# Fitting a helical minibinder to ThiS

The target site on the sulfur carrier protein ThiS, from Streptomycetaceae, combines small and medium-sized nonpolar side chains with exposed backbone and charges of both signs. The chemical problem for a binder is to cover the nonpolar surface while compensating any polar group it takes away from water.

Target sequence: MTTTPLSVSVSLNGEVRDVAPGTTLGALVATLTTAHSGVAAALNETVVPRTRWSSTALGAGDRVEVLTAVQGG

Starting minibinder, 72 residues: SEEDYRFLSRPFLRMQAGGPKAIQRNARSLARKFNRYGIPLDPDELEKKSNADIVDAFLDALEEYYEKLEAQ

Structure prediction before any mutation:
């Protein structure tokens, strides 16, 4: 295959996810939840402020955690 | 400092990852830790909140702290 599309592999909640280069944390969060409250996102064990989600690009090997207050329950 | 932000992130993430019971059980202790780093959170007020509101309160506090770091 001679395609040129690149993907970036990140860990999302412990599972590998391939995303397009330039994908932001905010875009990734939006794929998981529509909730507007009780949602936290972290990059490599550091909380990313919600105001920075749309400006935080994901890199290869990043460990992303997206957590909600109501998971499991 | 940025190091402190990271230190506070870890216990917050562990609390939220532990699920609804972990949030209720640990919110007061984590609020006291935030206060030791100069980030005011009233443990008694958190105890009255829903899990989503508790999470948002900690996020608000972390965001305010982050903005102070950016201003330095």
């Amino acid at each position: 295959m001679t395609t040129t599309p690149l993907s970036v592999s990140v860990s999302l909640n412990g599972e590998v996810r391939d995303v397009a280069p330039g994908t932001t944390l905010g875009a990734l969060v939006a794929t998981l939840t529509t909730a507007h409250s009780g949602v936290a996102a972290a990059l490599n064990e550091t909380v990313v402020p919600r105001t920075r989600w749309s400006s935080t690009a994901l890199g290869a090997g990043d460990r992303v955690e997206v957590l909600t207050a109501v998971q499991g329950g | 400092s940025e190091e402190d932000y990271r230190f506070l992130s870890r216990p917050f993430l562990r609390m939220q990852a532990g699920g609804p019971k972990a949030i209720q059980r640990n919110a007061r202790s984590l609020a006291r830790k935030f206060n030791r780093y100069g980030i005011p959170l009233d443990p008694d007020e958190l105890e009255k909140k829903s899990n989503a509101d508790i999470v948002d309160a900690f996020l608000d506090a972390l965001e305010e702290y982050y903005e102070k770091l950016e201003a330095q």

All structures and mutation effects here come from computation, with no experimental measurement. Each round mutates the working design, meaning the best binder so far, and is compared with it.

## Round 1: L59I and E63D

Binder L59 rests on target A40 and R50, while binder E63 touches target P49 and holds R50 through a salt bridge and a backbone hydrogen bond. The pair is a predicted loss for binding. Most contacts survive, but D63 no longer packs against R50. Shorter reach or isoleucine's branching could be responsible.

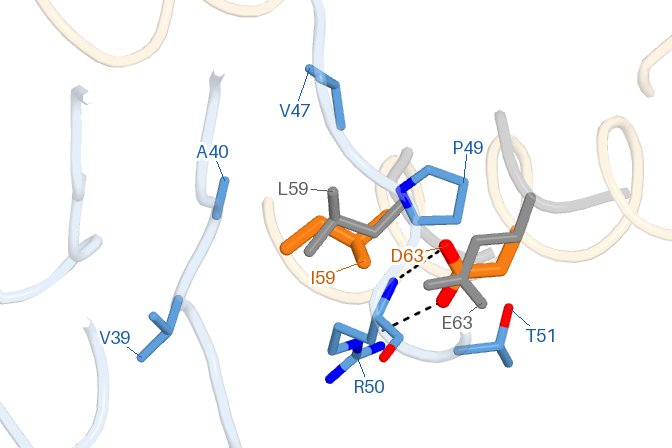
L59I and E63D near target A40, P49 and R50, with old side chains gray, new ones orange and target residues blue. Dashes in these pictures mark polar contacts in a single prediction; the discussion ignores those that don't recur across predictions.

## Round 2: Q16F

Binder Q16 hydrogen-bonds to the backbone of target G38 and L67 and lies against L67 and T68. Q16F is predicted to preserve affinity and is not kept. The ring contacts target A40, L67 and T68, so nonpolar burial may offset the lost hydrogen bonds.

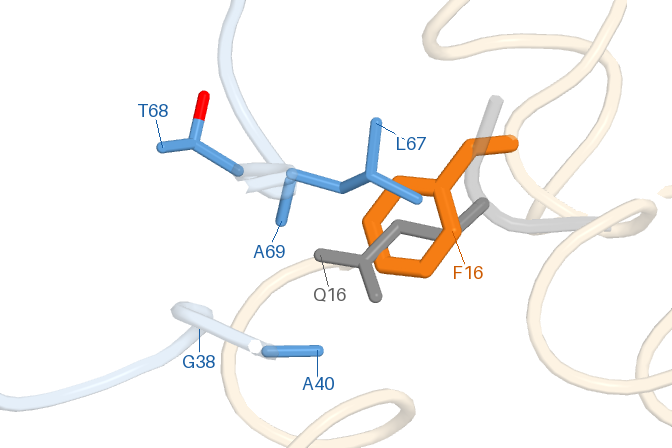
Q16F beside target A40, L67 and T68.

## Round 3: R10N and D56L

Binder R10 forms a salt bridge with target E45. Binder D56 pairs with target R50, touches S37 and hydrogen-bonds to the G38 backbone. The double mutant is expected to bind less avidly than the working design. N10 only grazes E45, and L56 sits against S37 and G38 without polar bonds. Either residue's lost interactions could explain the decline.

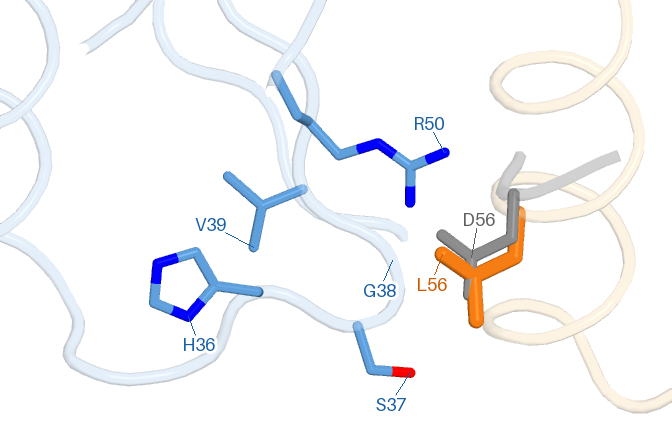
D56L near target S37, G38 and R50.

## Round 4: L13Y

Binder L13 nestles among target A42, E45, V47 and L67. As modelled, L13Y is a loss for binding. Tyrosine keeps A42 and L67 and reaches target E65, but leaves E45 and V47, suggesting that leucine fits this patch more closely.

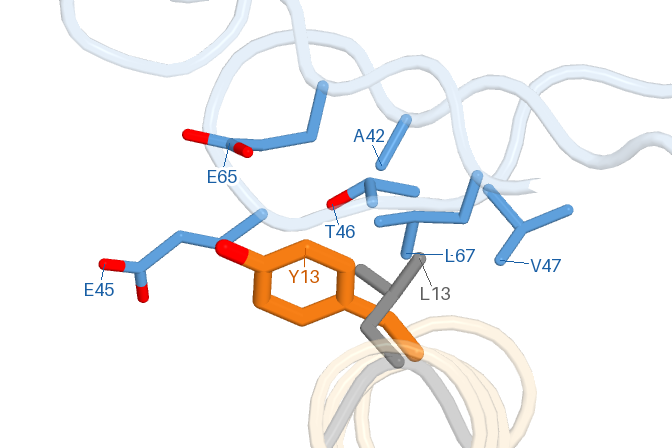
L13Y among target A42, V47, E65 and L67.

## Round 5: A17L and E70D

Binder A17 touches target L67, and its backbone hydrogen-bonds to Q71. Binder E70 pairs with target R52. Predicted affinity stays about the same, and neither mutation is kept. D70 retains the salt bridge while L17 finds no stable partner, so the alanine's contacts appear dispensable.

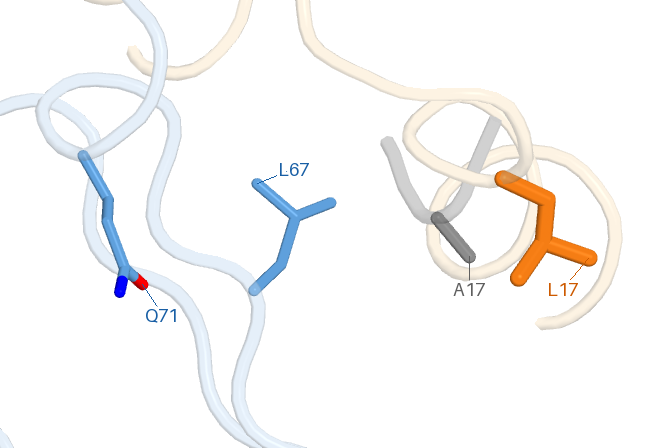
A17L near target L67 and Q71.

## Round 6: F12D and V55Q

Binder F12 covers target A40 and V47, and binder V55 rests on target G38. This mutant is expected to bind far less avidly. Its bound position is too uncertain to read contacts from. Placing a charge on nonpolar surface is a plausible cause, although V55Q may contribute.

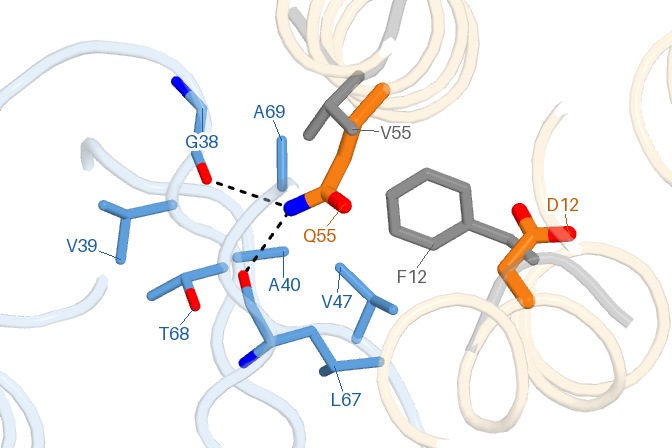
V55Q and F12D with target G38, A40 and V47.

## Round 7: Q16L

Binder Q16 still bonds to the backbone of target G38 and L67 and touches L67 and T68. Q16L is a predicted gain for binding and joins the working design. Leucine contacts just L67. The contacts alone do not explain its advantage, but it may cover that surface without glutamine's desolvation cost or phenylalanine's bulk.

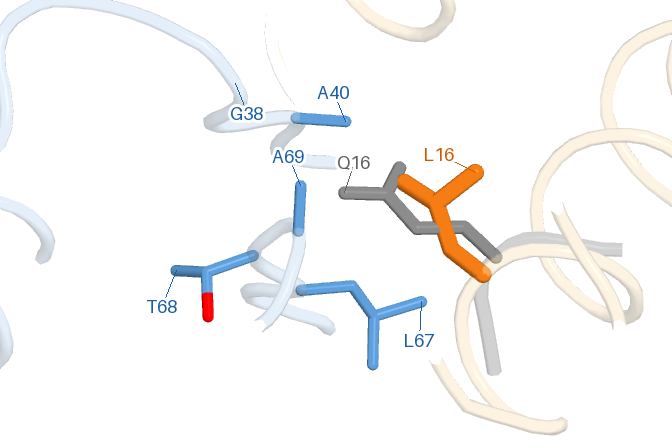
Q16L beside target G38, L67 and T68.

## Round 8: L13A and N51I

Binder L13 contacts target A42, E45, V47 and L67, whereas binder N51 only brushes target A69. Together the mutations are predicted to reduce affinity. I51 settles on A69, but A13 reaches only E45, and binder F12 loses target A40 as neighboring contacts rearrange. The space vacated by leucine is a likely cost.

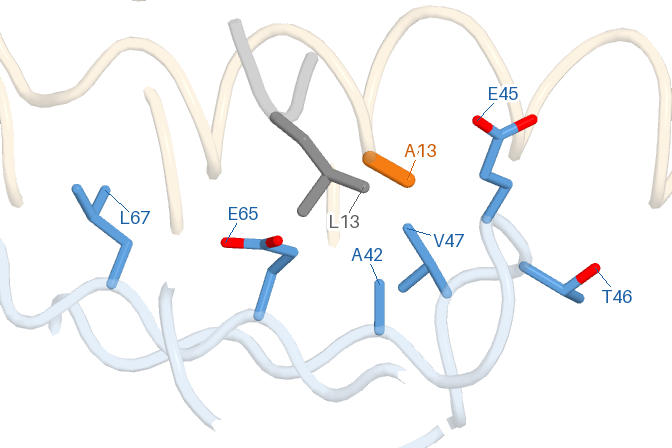
L13A among target A42, E45, V47 and L67.

## Round 9: D56E

Binder D56 engages target S37, the G38 backbone and the charge of R50. With D56E, the binder is expected to hold less avidly. Glutamate keeps these interactions, but binder E63 trades its hydrogen bond to the R50 backbone for one to target T51. The extra length may disturb nearby geometry.

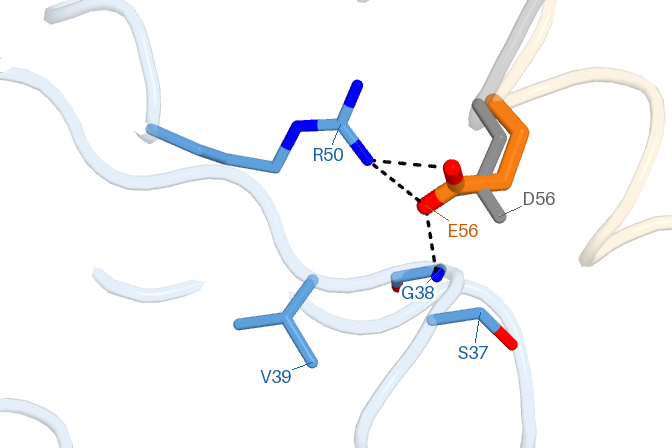
D56E near target S37, G38 and R50.

## Round 10: Y66R

Binder Y66 leans on target P49. Y66R comes out as a computed loss for binding. Arginine still reaches P49 but brings its positive charge close to target R52, making repulsion the likely reason.

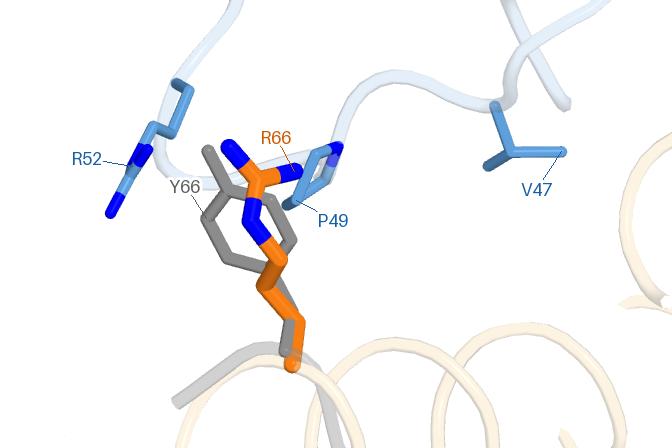
Y66R beside target P49 and R52.

## Round 11: L59F and E63F

Binder L59 touches target A40 and R50, and binder E63 touches target P49 and bonds to R50. The pair is predicted to reduce affinity sharply. F59 spreads across target A40, V47 through R50, and W53, while F63 meets P49 and T51. However, binder residues 60 and 63 both lose their salt bridges to R50. Crowding or lost charge pairing probably outweighs the wider contact.

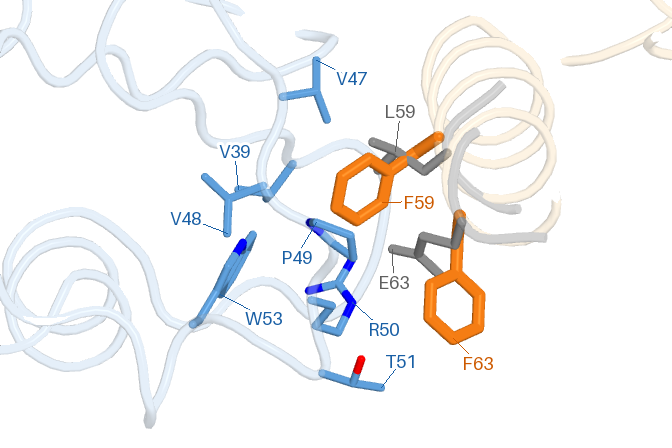
L59F and E63F against target V47, P49, R50 and W53.

## Round 12: F12L and L59S

Binder F12 and L59 share target A40 and also touch V47 and R50, respectively. The mutant is expected to bind much less avidly. L12 scarcely reaches V47, S59 only skims target V39 and A40, and binder E63 releases R50. Shrinking both side chains probably leaves the center of the interface underfilled.

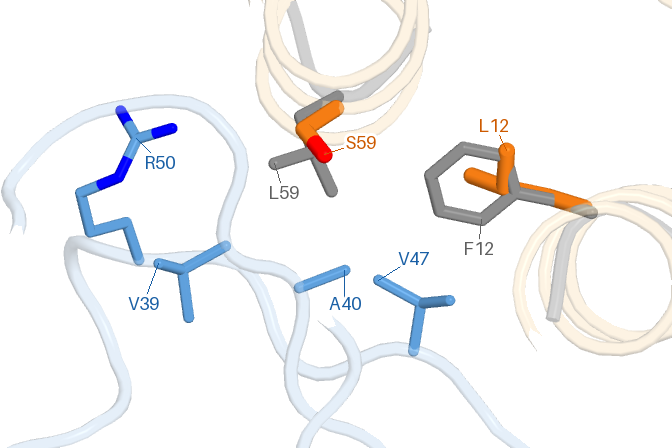
L59S and F12L around target A40, V47 and R50.

## Round 13: E2S and E70A

Binder E2 has no lasting target contact, and binder E70 forms a salt bridge with target R52. The pair is a predicted gain for binding, and both mutations enter the working design. S2 grazes target T46, while A70 has no stable partner.

Other contacts reorganize. Binder Y5 leaves target V47, binder S9 moves its hydrogen bond from the V47 backbone to that of target E45, and binder R6 and Y66 gain contact with target E45 and T46, respectively. This adjustment may underlie the gain, which cannot be assigned to either mutation alone.

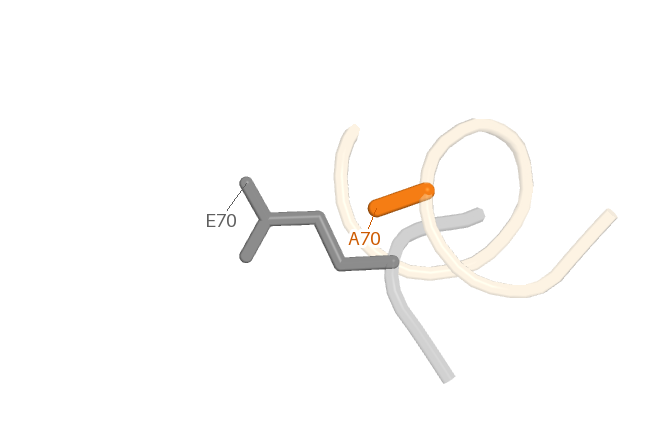
E70A, with the old binder laid onto the new pose and no target residue close enough to draw.

## Round 14: Y66D

Binder Y66 now lies on target T46 and V47 and hydrogen-bonds to the V47 backbone. Y66D is predicted to leave affinity about level and is not kept. Aspartate touches target P49 and pairs with R52, while binder Y5 and S9 return to the V47 backbone. These gains may balance the ring's loss, consistent with arginine's opposite charge faring worse here.

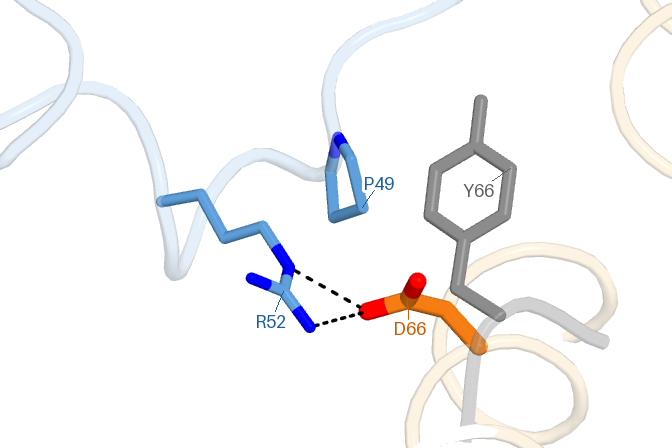
Y66D near target P49 and R52, with the old binder laid onto the new pose.

## Round 15: F12K and N51Y

Binder F12 sits over target A40 and V47, and binder N51 lightly touches target A69 and Q71. The mutant is expected to bind far less avidly. The binder shifts, with Y51 against A69 and K12 lacking a stable contact. Salt bridges to target R50 return but apparently cannot make up for uncovering the nonpolar patch.

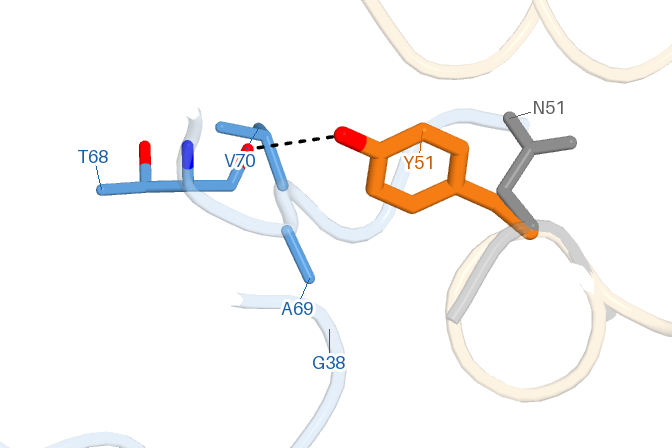
N51Y near target T68, A69 and V70.

## Round 16: A52T

Binder A52 makes only glancing contact with target S37, G38, A69 and Q71. As modelled, A52T is a non-event for binding and is not kept. Threonine rests against S37, probably burying too little surface to matter.

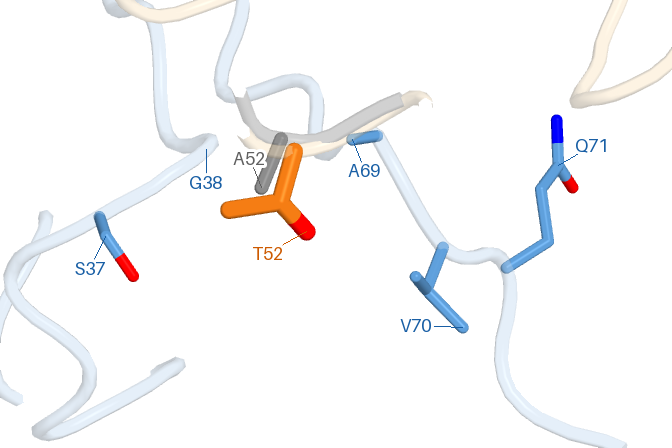
A52T among target S37, G38, A69 and Q71.

## Round 17: R6P

Binder R6 lies against target E45. R6P is predicted to reduce affinity. Proline just brushes target T46, and binder S9 switches from the target's E45 backbone back to V47. Lacking a backbone NH, proline may also distort the first helix.

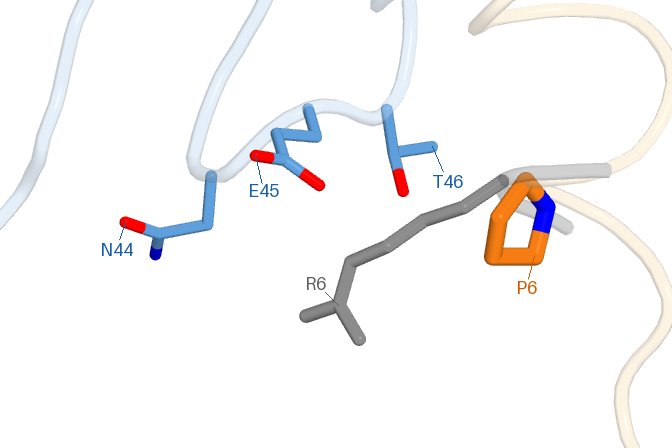
R6P beside target N44, E45 and T46.

## Round 18: F12S

Binder F12, which covers target A40 and V47, is mutated alone here. With F12S, the binder is expected to hold far less avidly. Serine makes no lasting contact, and binder S9 and L13 also lose V47. The ring therefore seems to seat its neighbors too, which fits the large predicted losses in every double mutant that replaces it.

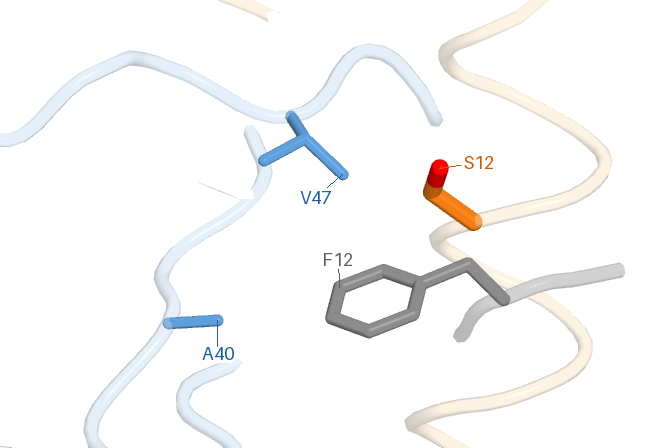
F12S over target A40 and V47.

## The final design

The best design carries E2S, Q16L and E70A. Its interface is confidently modelled, and it is predicted to bind far better than the starting design.

Final sequence: SSEDYRFLSRPFLRMLAGGPKAIQRNARSLARKFNRYGIPLDPDELEKKSNADIVDAFLDALEEYYEKLAAQ

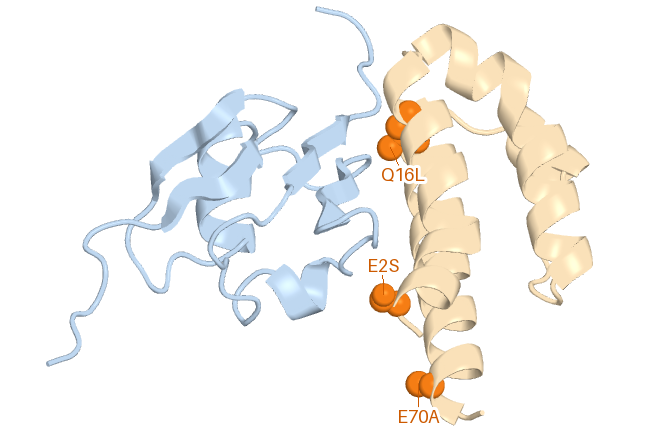
The whole final complex, with the target pale blue, the binder pale orange and side chains that differ from the start as orange spheres.

## What ThiS wants from a binder

The predictions favor a closely fitted nonpolar center over target A40, A42, V47 and L67. Binder F12 has the strongest support. Leucine is favored over tyrosine at binder position 13, and over glutamine or phenylalanine at 16. Binder L59 also looks worth keeping, although it is only mutated in pairs.

Around that center, the predictions favor binder D56 at the target G38 backbone, with even glutamate faring worse. They support binder R6 beside target E45 and, less directly, binder R10 at E45 and binder E63 at target P49. Salt bridges to target R50 and R52 appear optional, since the final design has neither. Serine at binder position 2 and alanine at 70 are favored together, while 66 accepts tyrosine or aspartate.

The predictions argue against small or charged residues at binder position 12, paired aromatics at 59 and 63, proline at 6, and positive charge facing target R52.